Interviewer: How does a small helical protein grip a surface made mostly of loops, where charged side chains and exposed backbone lie among scattered nonpolar groups?

Designer: That is the problem this site on a bacterial SET domain-containing protein poses for an 84-residue minibinder. Burying a polar group costs energy unless a partner replaces the water it loses. All the structures and binding outcomes here are predictions, with no measurements behind them.

Interviewer: The target sequence is: MLLCKTILEKSPIHGIGVFAACDIPKGTVIWEFTDGFDQEISAGLIEGLPAPARDCILKYAYRKPDSDLYVHCADDTRFFNHSENPTITSTSVDGPDIAACDIRAGEELTIDYRSYDADWERKLRSF

The starting binder is: GPITPAGLRAVAELEAILERRLRERARAVVLQDDAFPQIIRRLHELEREYRGRLPPAARDEFRRRANRVLTEVIREVRAIRQAQ

Predicted structure:
């Protein structure tokens, strides 16, 4: 679940991005997986979906390394853009995400997809 | 498969050990500029070391609990640093 106020806007990186609505100090917990809000979805369930639904989930959900599980974030967290110099650190698979630096209101929240998503290469190619 | 009662006891024991060792590192580095990267790296070391001692059915539960401990420790370190 996203734990800070954000705004969705057009991004200079790609499509829609997530932007800080207030100043966020370094070390602030931005996101944590929340039972009953965020979803873990098996690859088998996804494979059984109609193609439009499957394509939608695979666009936004991340695939856990060494697992047949996907995480589908229930909120605007799904719109975080990739950066090799991210403003957010992913601490581990399903771990909390924290502010890597002091973030000012209006700055884009970005994350390194390579640190948590086994499908990062496919997703970056679609940019 | 489902986690057995013995598996849950093993998870709780390893969680308590992991928490103590993570908090030891956090106290040692709390005032350093790179405190958060060091704490995160230490969690990964401990989680990797201990998950192998668990039956496969208990490993996801252990990782979930380890991640909750990390969240608490990061929040505490941030509060200490802001009080300076």
């Amino acid at each position: 679940m996203l734990l800070c106020k954000t705004i969705l806007e057009k991004s200079p990186i790609h499509g829609i991005g997530v932007f800080a609505a207030c100043d966020i100090p370094k070390g602030t917990v931005i996101w944590e997986f929340t039972d009953g809000f965020d979803q873990e979805i098996s690859a088998g369930l996804i494979e059984g979906l109609p193609a439009p639904a499957r394509d939608c989930i695979l666009k936004y959900a991340y695939r856990k390394p060494d697992s047949d599980l996907y995480v589908h974030c229930a909120d605007d967290t799904r719109f975080f853009n990739h950066s090799e110099n991210p403003t957010i650190t992913s601490t581990s698979v399903d771990g909390p995400d924290i502010a890597a630096c002091d973030i000012r209101a209006g700055e884009e929240l970005t994350i390194d997809y390579r640190s948590y998503d086994a499908d990062w290469e496919r997703k970056l190619r679609s940019f | 498969g489902p986690i057995t009662p013995a598996g849950l006891r093993a998870v709780a024991e390893l969680e308590a050990i992991l928490e103590r060792r993570l908090r030891e590192r956090a106290r040692a580095v709390v005032l350093q500029d790179d405190a958060f990267p060091q704490i995160i790296r230490r969690l990964h070391e401990l989680e990797r070391e201990y998950r192998g001692r668990l039956p496969p059915a208990a490993r996801d539960e252990f990782r979930r609990r380890a991640n909750r401990v990390l969240t608490e420790v990061i929040r505490e370190v941030r509060a200490i640093r802001q009080a300076q």

Where do they meet?

Designer: Mainly along the binder's second and third helices. Each trial changes the binder and is compared with the working design, the best version so far.

Interviewer: Start with phenylalanine 36 to glutamate, threonine 71 to tyrosine and isoleucine 74 to serine: gain, loss, or wash?

Designer: A predicted loss. In helix 2, Phe36 rests against the target's Lys26, Gly27 and Ile98. In helix 3, Thr71 meets target Val29, and Ile74 meets target Ile98. The variant cannot be placed reliably. Losing nonpolar cover over Ile98 is a plausible cause, but the changes aren't separated.

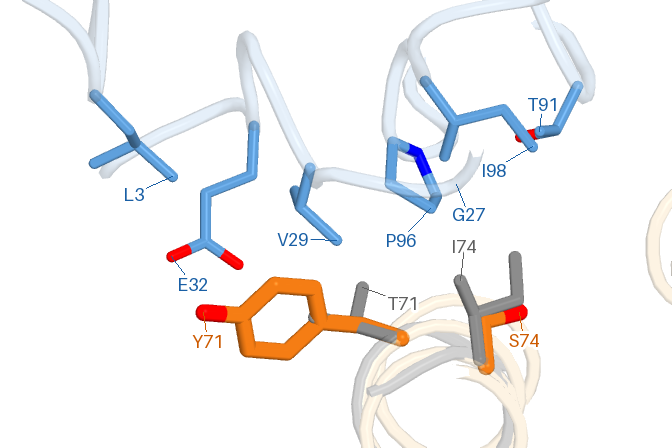
Threonine 71 to tyrosine and isoleucine 74 to serine are laid onto the earlier pose, with old side chains gray, new ones orange, and target residues including Val29 and Ile98 blue. In every panel, a dashed line is a polar contact in that particular model; the text follows the consensus of the predictions, so the two can differ.

Interviewer: What's the verdict on arginine 75 to tyrosine with arginine 78 to isoleucine?

Designer: Unfavourable, with weaker predicted binding. From helix 3, Arg75 forms a salt bridge with target Glu32, while Arg78 lies against target Gly27. The new contacts are uncertain, but tyrosine cannot supply that bridge's positive charge, which may contribute.

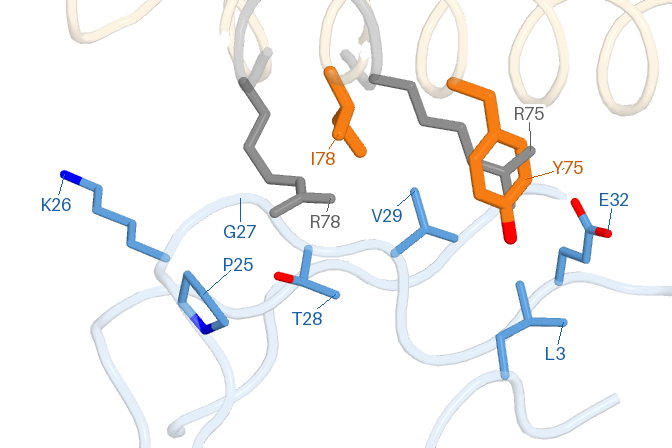
Arginine 75 to tyrosine and arginine 78 to isoleucine appear with target Gly27, Val29 and Glu32.

Interviewer: Is the binder worse than the working design after histidine 44 to glutamine?

Designer: Yes, it is predicted to bind worse. His44, in helix 2, hydrogen bonds to the backbone of target Thr91 and leans on target Ser92. Glutamine can also hydrogen bond, but no dependable bound arrangement emerges here, so the cause stays unclear.

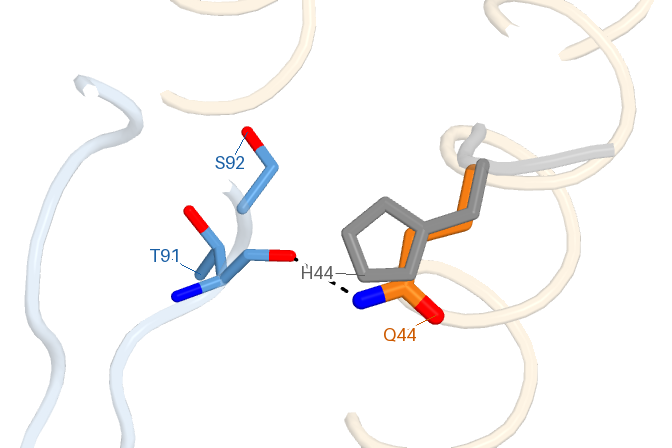
Histidine 44 to glutamine is shown beside target Thr91 and Ser92.

Interviewer: What does proline 37 to glutamate do to the strength of the complex?

Designer: Strengthens it, in the prediction. Pro37, in helix 2, has no lasting target contact, whereas Glu37 forms a salt bridge with target Lys26. A close approach of like charges, binder Arg63 and target Lys64, also disappears. The new charge pair probably helps, and Glu37 joins the working design.

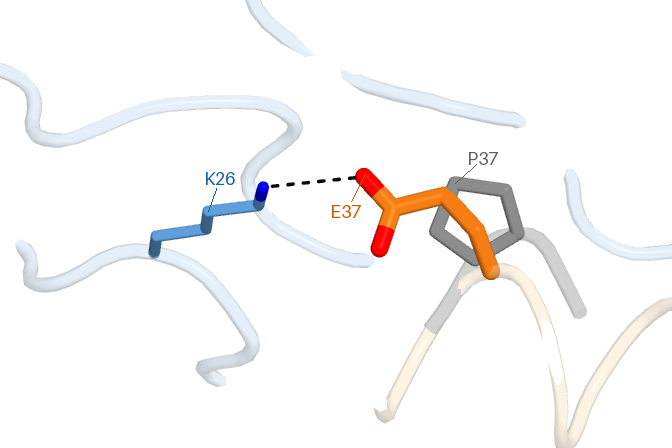
Proline 37 to glutamate is shown with target Lys26.

Interviewer: Choose one label for alanine 35 to phenylalanine with histidine 44 to glutamine: beneficial, detrimental, or neutral.

Designer: Detrimental, as modelled. Ala35, in helix 2, has no regular partner on the target, while His44 engages target Thr91 and Ser92. The variant's placement is uncertain. Since glutamine alone already fares worse, this says little about phenylalanine.

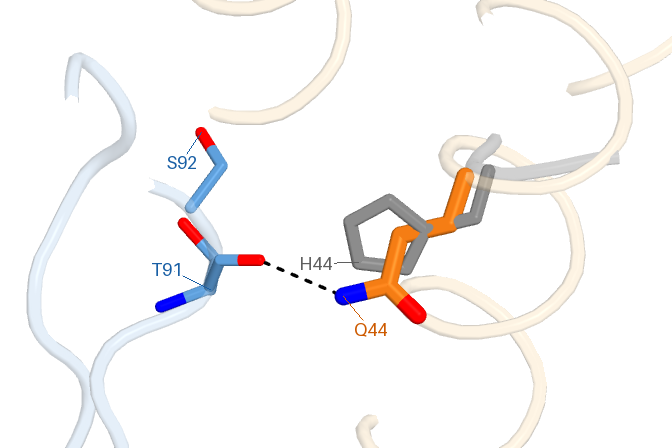
Histidine 44 to glutamine appears with target Thr91 and Ser92.

Interviewer: Quick check on valine 30 to alanine: gain, loss, or wash?

Designer: A predicted wash. Neither side chain at this binder loop position keeps contact with the target, which likely explains the tolerance. Binder Leu70 picks up contact with target Thr91, without evident benefit. Val30 stays.

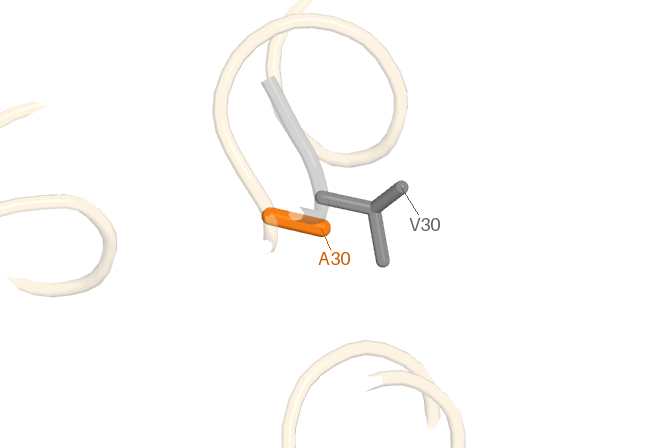
Valine 30 to alanine is shown with no target residue near enough to draw.

Interviewer: What's the verdict on asparagine 67 to tyrosine?

Designer: Unfavourable, with weaker computed binding. Asn67, in helix 3, hydrogen bonds to the target's Ser92 and the backbone of its Val93 and Asp94, and touches its Gly95. Tyrosine spreads across target Thr91, Ser92, Asp94, Gly95 and Pro96 without those bonds, and binder His44 loses touch with Ser92. Broader contact seems a poor substitute for well-placed hydrogen bonds.

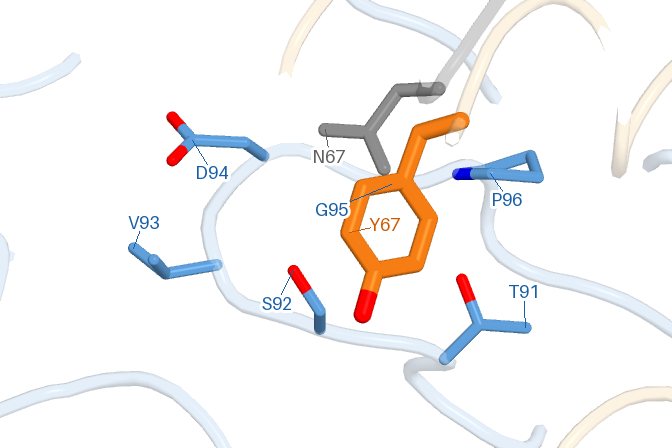
Asparagine 67 to tyrosine appears beside target residues Thr91 through Pro96.

Interviewer: Is the binder worse after phenylalanine 36 to valine?

Designer: Yes, it is expected to bind worse. The ring spans target Lys26, Gly27 and Ile98, but valine only grazes Ile98. Binder Ile74 also shifts from Ile98 to target Val29, and binder Arg64 pairs with target Glu40 while nearing the like-charged target Lys64. Valine appears too small to fill the ring's place.

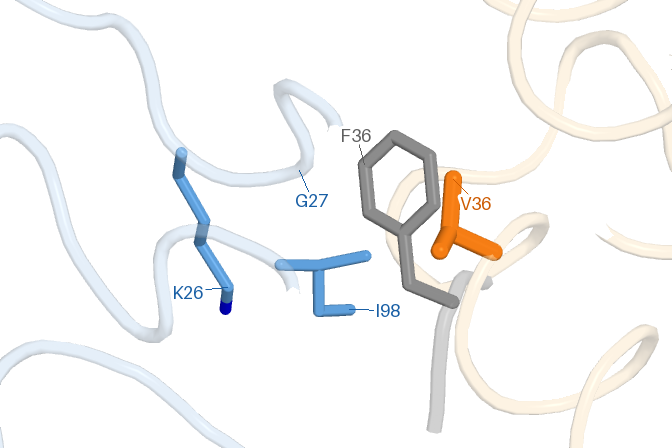
Phenylalanine 36 to valine is shown with target Lys26, Gly27 and Ile98.

Interviewer: What do leucine 43 to phenylalanine and aspartate 60 to arginine do to the complex?

Designer: They are predicted to strengthen it. Neither original residue holds a target contact. Arg60, in helix 3, now forms a salt bridge with Glu40 on a target strand, and Phe43, in helix 2, brushes target Ser92. Meanwhile binder Asn67 loses its bond to the backbone of target Asp94, and binder Leu70 leaves target Pro96. The bridge is an appealing explanation, but neither change is isolated. Both carry forward.

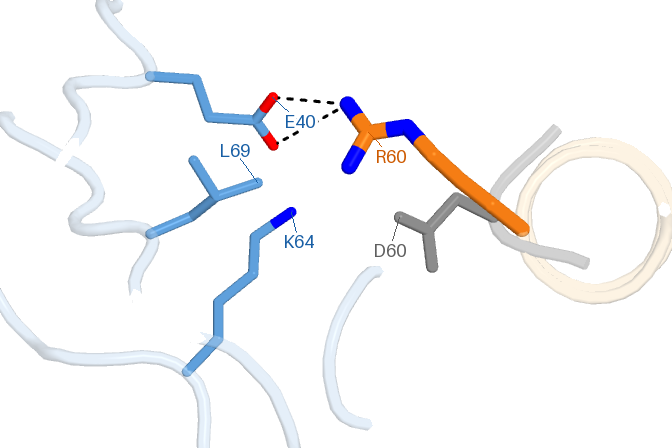
Aspartate 60 to arginine appears with target Glu40, Lys64 and Leu69.

Interviewer: Choose a label for isoleucine 40 to histidine, arginine 60 to asparagine and asparagine 67 to glutamine: beneficial, detrimental, or neutral.

Designer: Strongly detrimental, by prediction. Beforehand, binder Ile40 touches target Thr91, Arg60 pairs with target Glu40, and Asn67 bonds to target Ser92. Afterwards there is no trustworthy pose. Packing, charge pairing and hydrogen bonding are all at risk, so the blame cannot be divided.

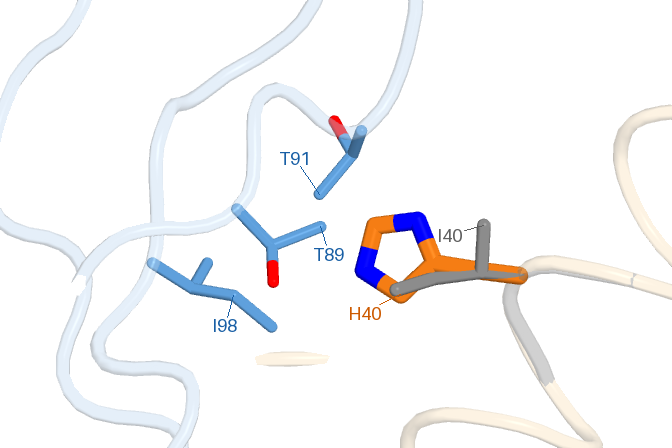
Isoleucine 40 to histidine is laid onto the earlier pose beside target Thr89, Thr91 and Ile98.

Interviewer: Alanine 16 to serine, glycine 52 to alanine and arginine 78 to histidine: gain, loss, or wash?

Designer: A computed wash. Binder positions 16 and 52, in helices 1 and 2, have no persistent target contact either way. Arg78 lies against target Gly27 and Thr28, while histidine keeps the former contact and hydrogen bonds to the latter. Binder Leu70 and Gln82 gain contact with target Pro96 and Pro25, respectively. Arginine seems dispensable at 78, but none of these changes is kept.

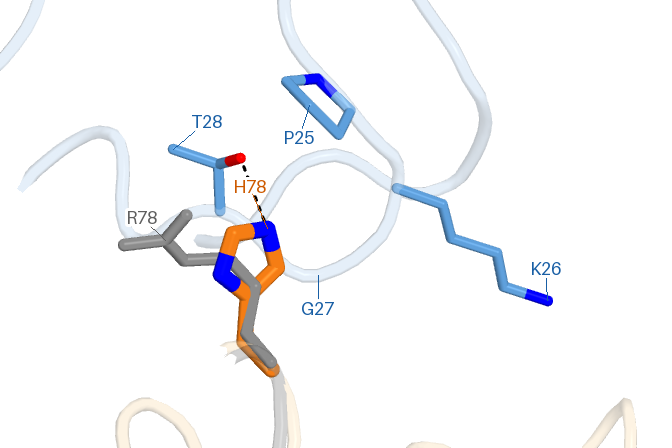
Arginine 78 to histidine is shown with target Pro25, Lys26, Gly27 and Thr28.

Interviewer: What's the verdict on arginine 75 to proline?

Designer: Very unfavourable, with far weaker predicted binding. Arg75 touches target Val29 and pairs with target Glu32, and the variant has no convincing placement. Proline lacks both the charge and the backbone hydrogen a helix needs, so it may distort helix 3 as well as remove the bridge.

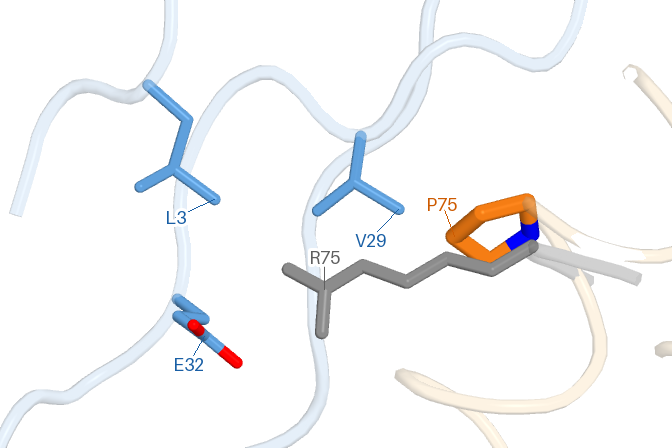
Arginine 75 to proline appears with target Leu3, Val29 and Glu32.

Interviewer: Is the binder worse after arginine 42 to phenylalanine, histidine 44 to glutamine and arginine 78 to valine?

Designer: No, it is predicted to bind far better, and all three enter the working design. Position 42, in helix 2, has no settled target contact before or after. Gln44 keeps the bond to target Thr91's backbone but leaves target Ser92. Val78 still touches target Gly27 but leaves target Thr28. Elsewhere, binder Phe43 settles against Ser92, and binder Arg63 against target Val93.

Interviewer: How does that square with glutamine faring worse earlier?

Designer: Its effect may depend on its neighbours, now including Phe43, or the other changes may outweigh a cost. The contacts don't explain so large a gain.

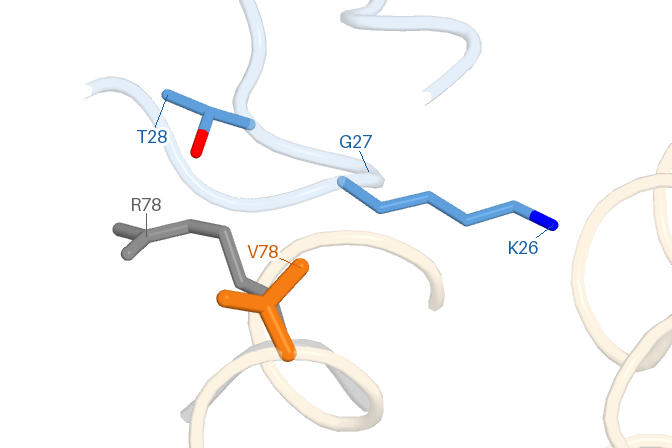
Arginine 78 to valine is shown with target Lys26, Gly27 and Thr28.

Interviewer: What do glutamate 37 to serine, isoleucine 74 to tyrosine and arginine 75 to glutamate do to the complex?

Designer: Weaken it greatly, as modelled. The bridges to target Lys26 and Glu32 vanish, leaving Ser37 and Glu75 without lasting partners. Tyr74 retains target Ile98 and reaches target Gly27, but binder Phe36 loses Ile98, and binder Asp33 loses its backbone bond to Lys26. A new bond from binder Thr71 to Glu32 doesn't rescue it. Lost charge pairing and crowding could both contribute.

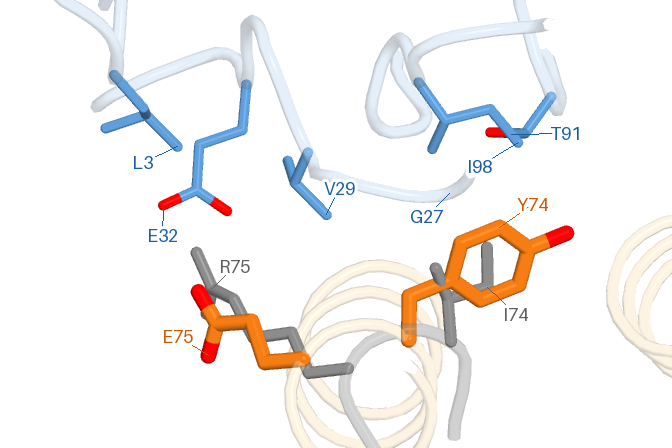
Isoleucine 74 to tyrosine and arginine 75 to glutamate appear with target Gly27, Glu32 and Ile98.

Interviewer: One label for phenylalanine 36 to serine: beneficial, detrimental, or neutral?

Designer: Severely detrimental, in the prediction. Where the ring covers target Lys26, Gly27 and Ile98, serine scarcely reaches the last two. Binder Ile40 gains contact with Ile98, without making up the difference. Alongside the valine result, this suggests the patch needs a large nonpolar side chain.

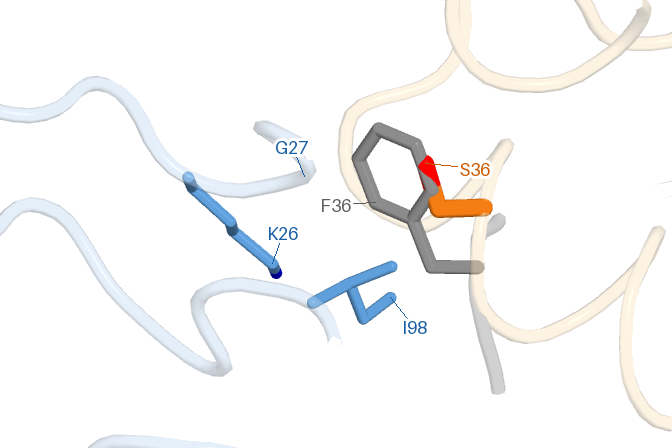
Phenylalanine 36 to serine is shown with target Lys26, Gly27 and Ile98.

Interviewer: Quick check on phenylalanine 36 to valine with leucine 70 to valine: gain, loss, or wash?

Designer: A large predicted loss. Val36 keeps only target Gly27 of the ring's partners, while Val70, in helix 3, touches target Pro96 as leucine does. Binder Asp33 loses its bond to target Lys26, and binder Phe43 leaves target Ser92. Removing the ring probably contributes, given its effect alone, but position 70's share is unknown.

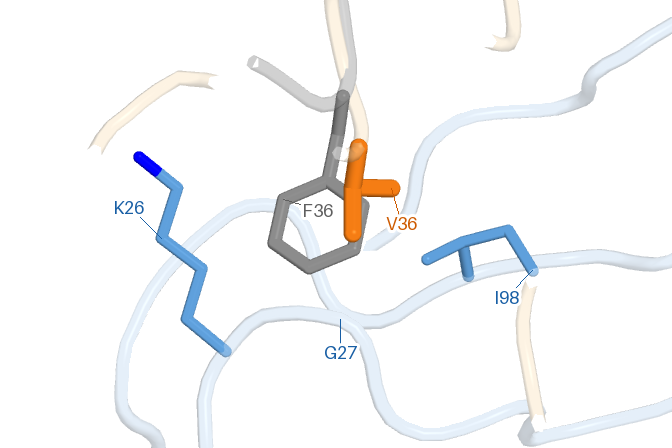
Phenylalanine 36 to valine appears beside target Lys26, Gly27 and Ile98.

Interviewer: What's the verdict on leucine 70 to isoleucine with valine 78 to glutamate?

Designer: Very unfavourable, with much weaker computed binding. Ile70 keeps target Pro96 and adds target Thr91, and Glu78 touches target Gly27 as valine does. Binder Phe43 leaves target Ser92, and binder Asn67 trades a bond to target Val93's backbone for one to target Asp94. An unpaired negative charge against Gly27 could be costly, but the contacts don't settle it.

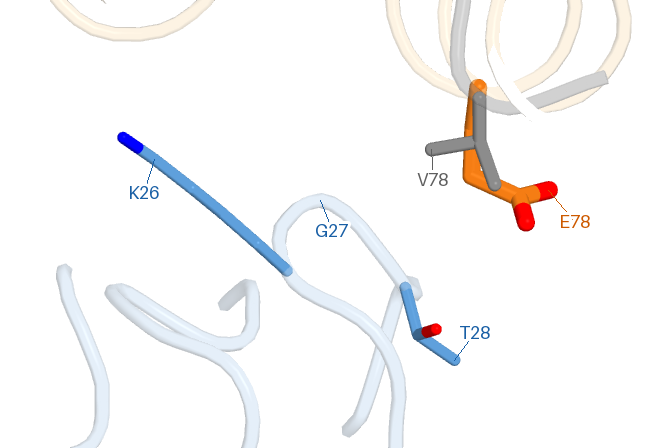
Valine 78 to glutamate is shown with target Lys26, Gly27 and Thr28.

Interviewer: Is the binder worse after isoleucine 40 to threonine?

Designer: No, it is predicted to bind about the same. Both side chains reach from helix 2 to target Thr91, and threonine's similar branching may be enough to preserve that fit. Ile40 stays.

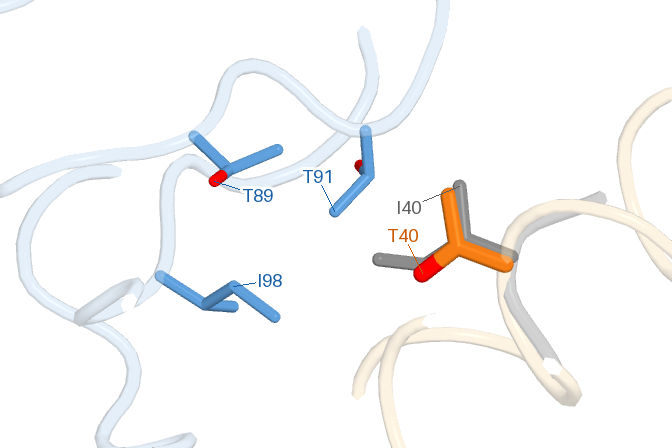
Isoleucine 40 to threonine appears with target Thr89, Thr91 and Ile98.

Interviewer: Which design ranks best overall?

Designer: The one carrying Glu37, Phe42, Phe43, Gln44, Arg60 and Val78. It is predicted to bind far better than the start, with a confidently modelled interface.

Its sequence is: GPITPAGLRAVAELEAILERRLRERARAVVLQDDAFEQIIRFFQELEREYRGRLPPAARREFRRRANRVLTEVIREVVAIRQAQ

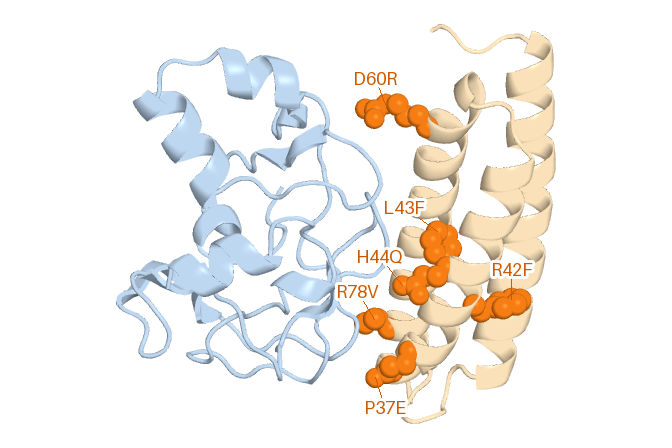
The whole final complex shows the target in pale blue, the binder in pale orange, and side chains that differ from the start as orange spheres.

Interviewer: So what does this target want from a binder?

Designer: The predictions favour a large nonpolar ring at binder position 36, over target Lys26, Gly27 and Ile98, and a compact hydrogen-bonding asparagine at 67, facing the target loop around Ser92. They also favour matched charges: a negative residue at 37 for target Lys26, and arginines at 60 and 75 for target Glu40 and Glu32.

Support for Arg60 comes only from combined changes. The same holds for the binder's nonpolar Phe43, Leu70, Ile74 and Val78, which meet target Ser92, Pro96, Ile98 and Gly27, respectively. Binder position 44 bonds to target Thr91's backbone, though glutamine there is favoured only in combination, and position 40 accepts isoleucine or threonine.

The predictions argue against shrinking the binder's Phe36, putting tyrosine at 67 or proline at 75, and, less certainly, placing a negative charge at 75 or 78.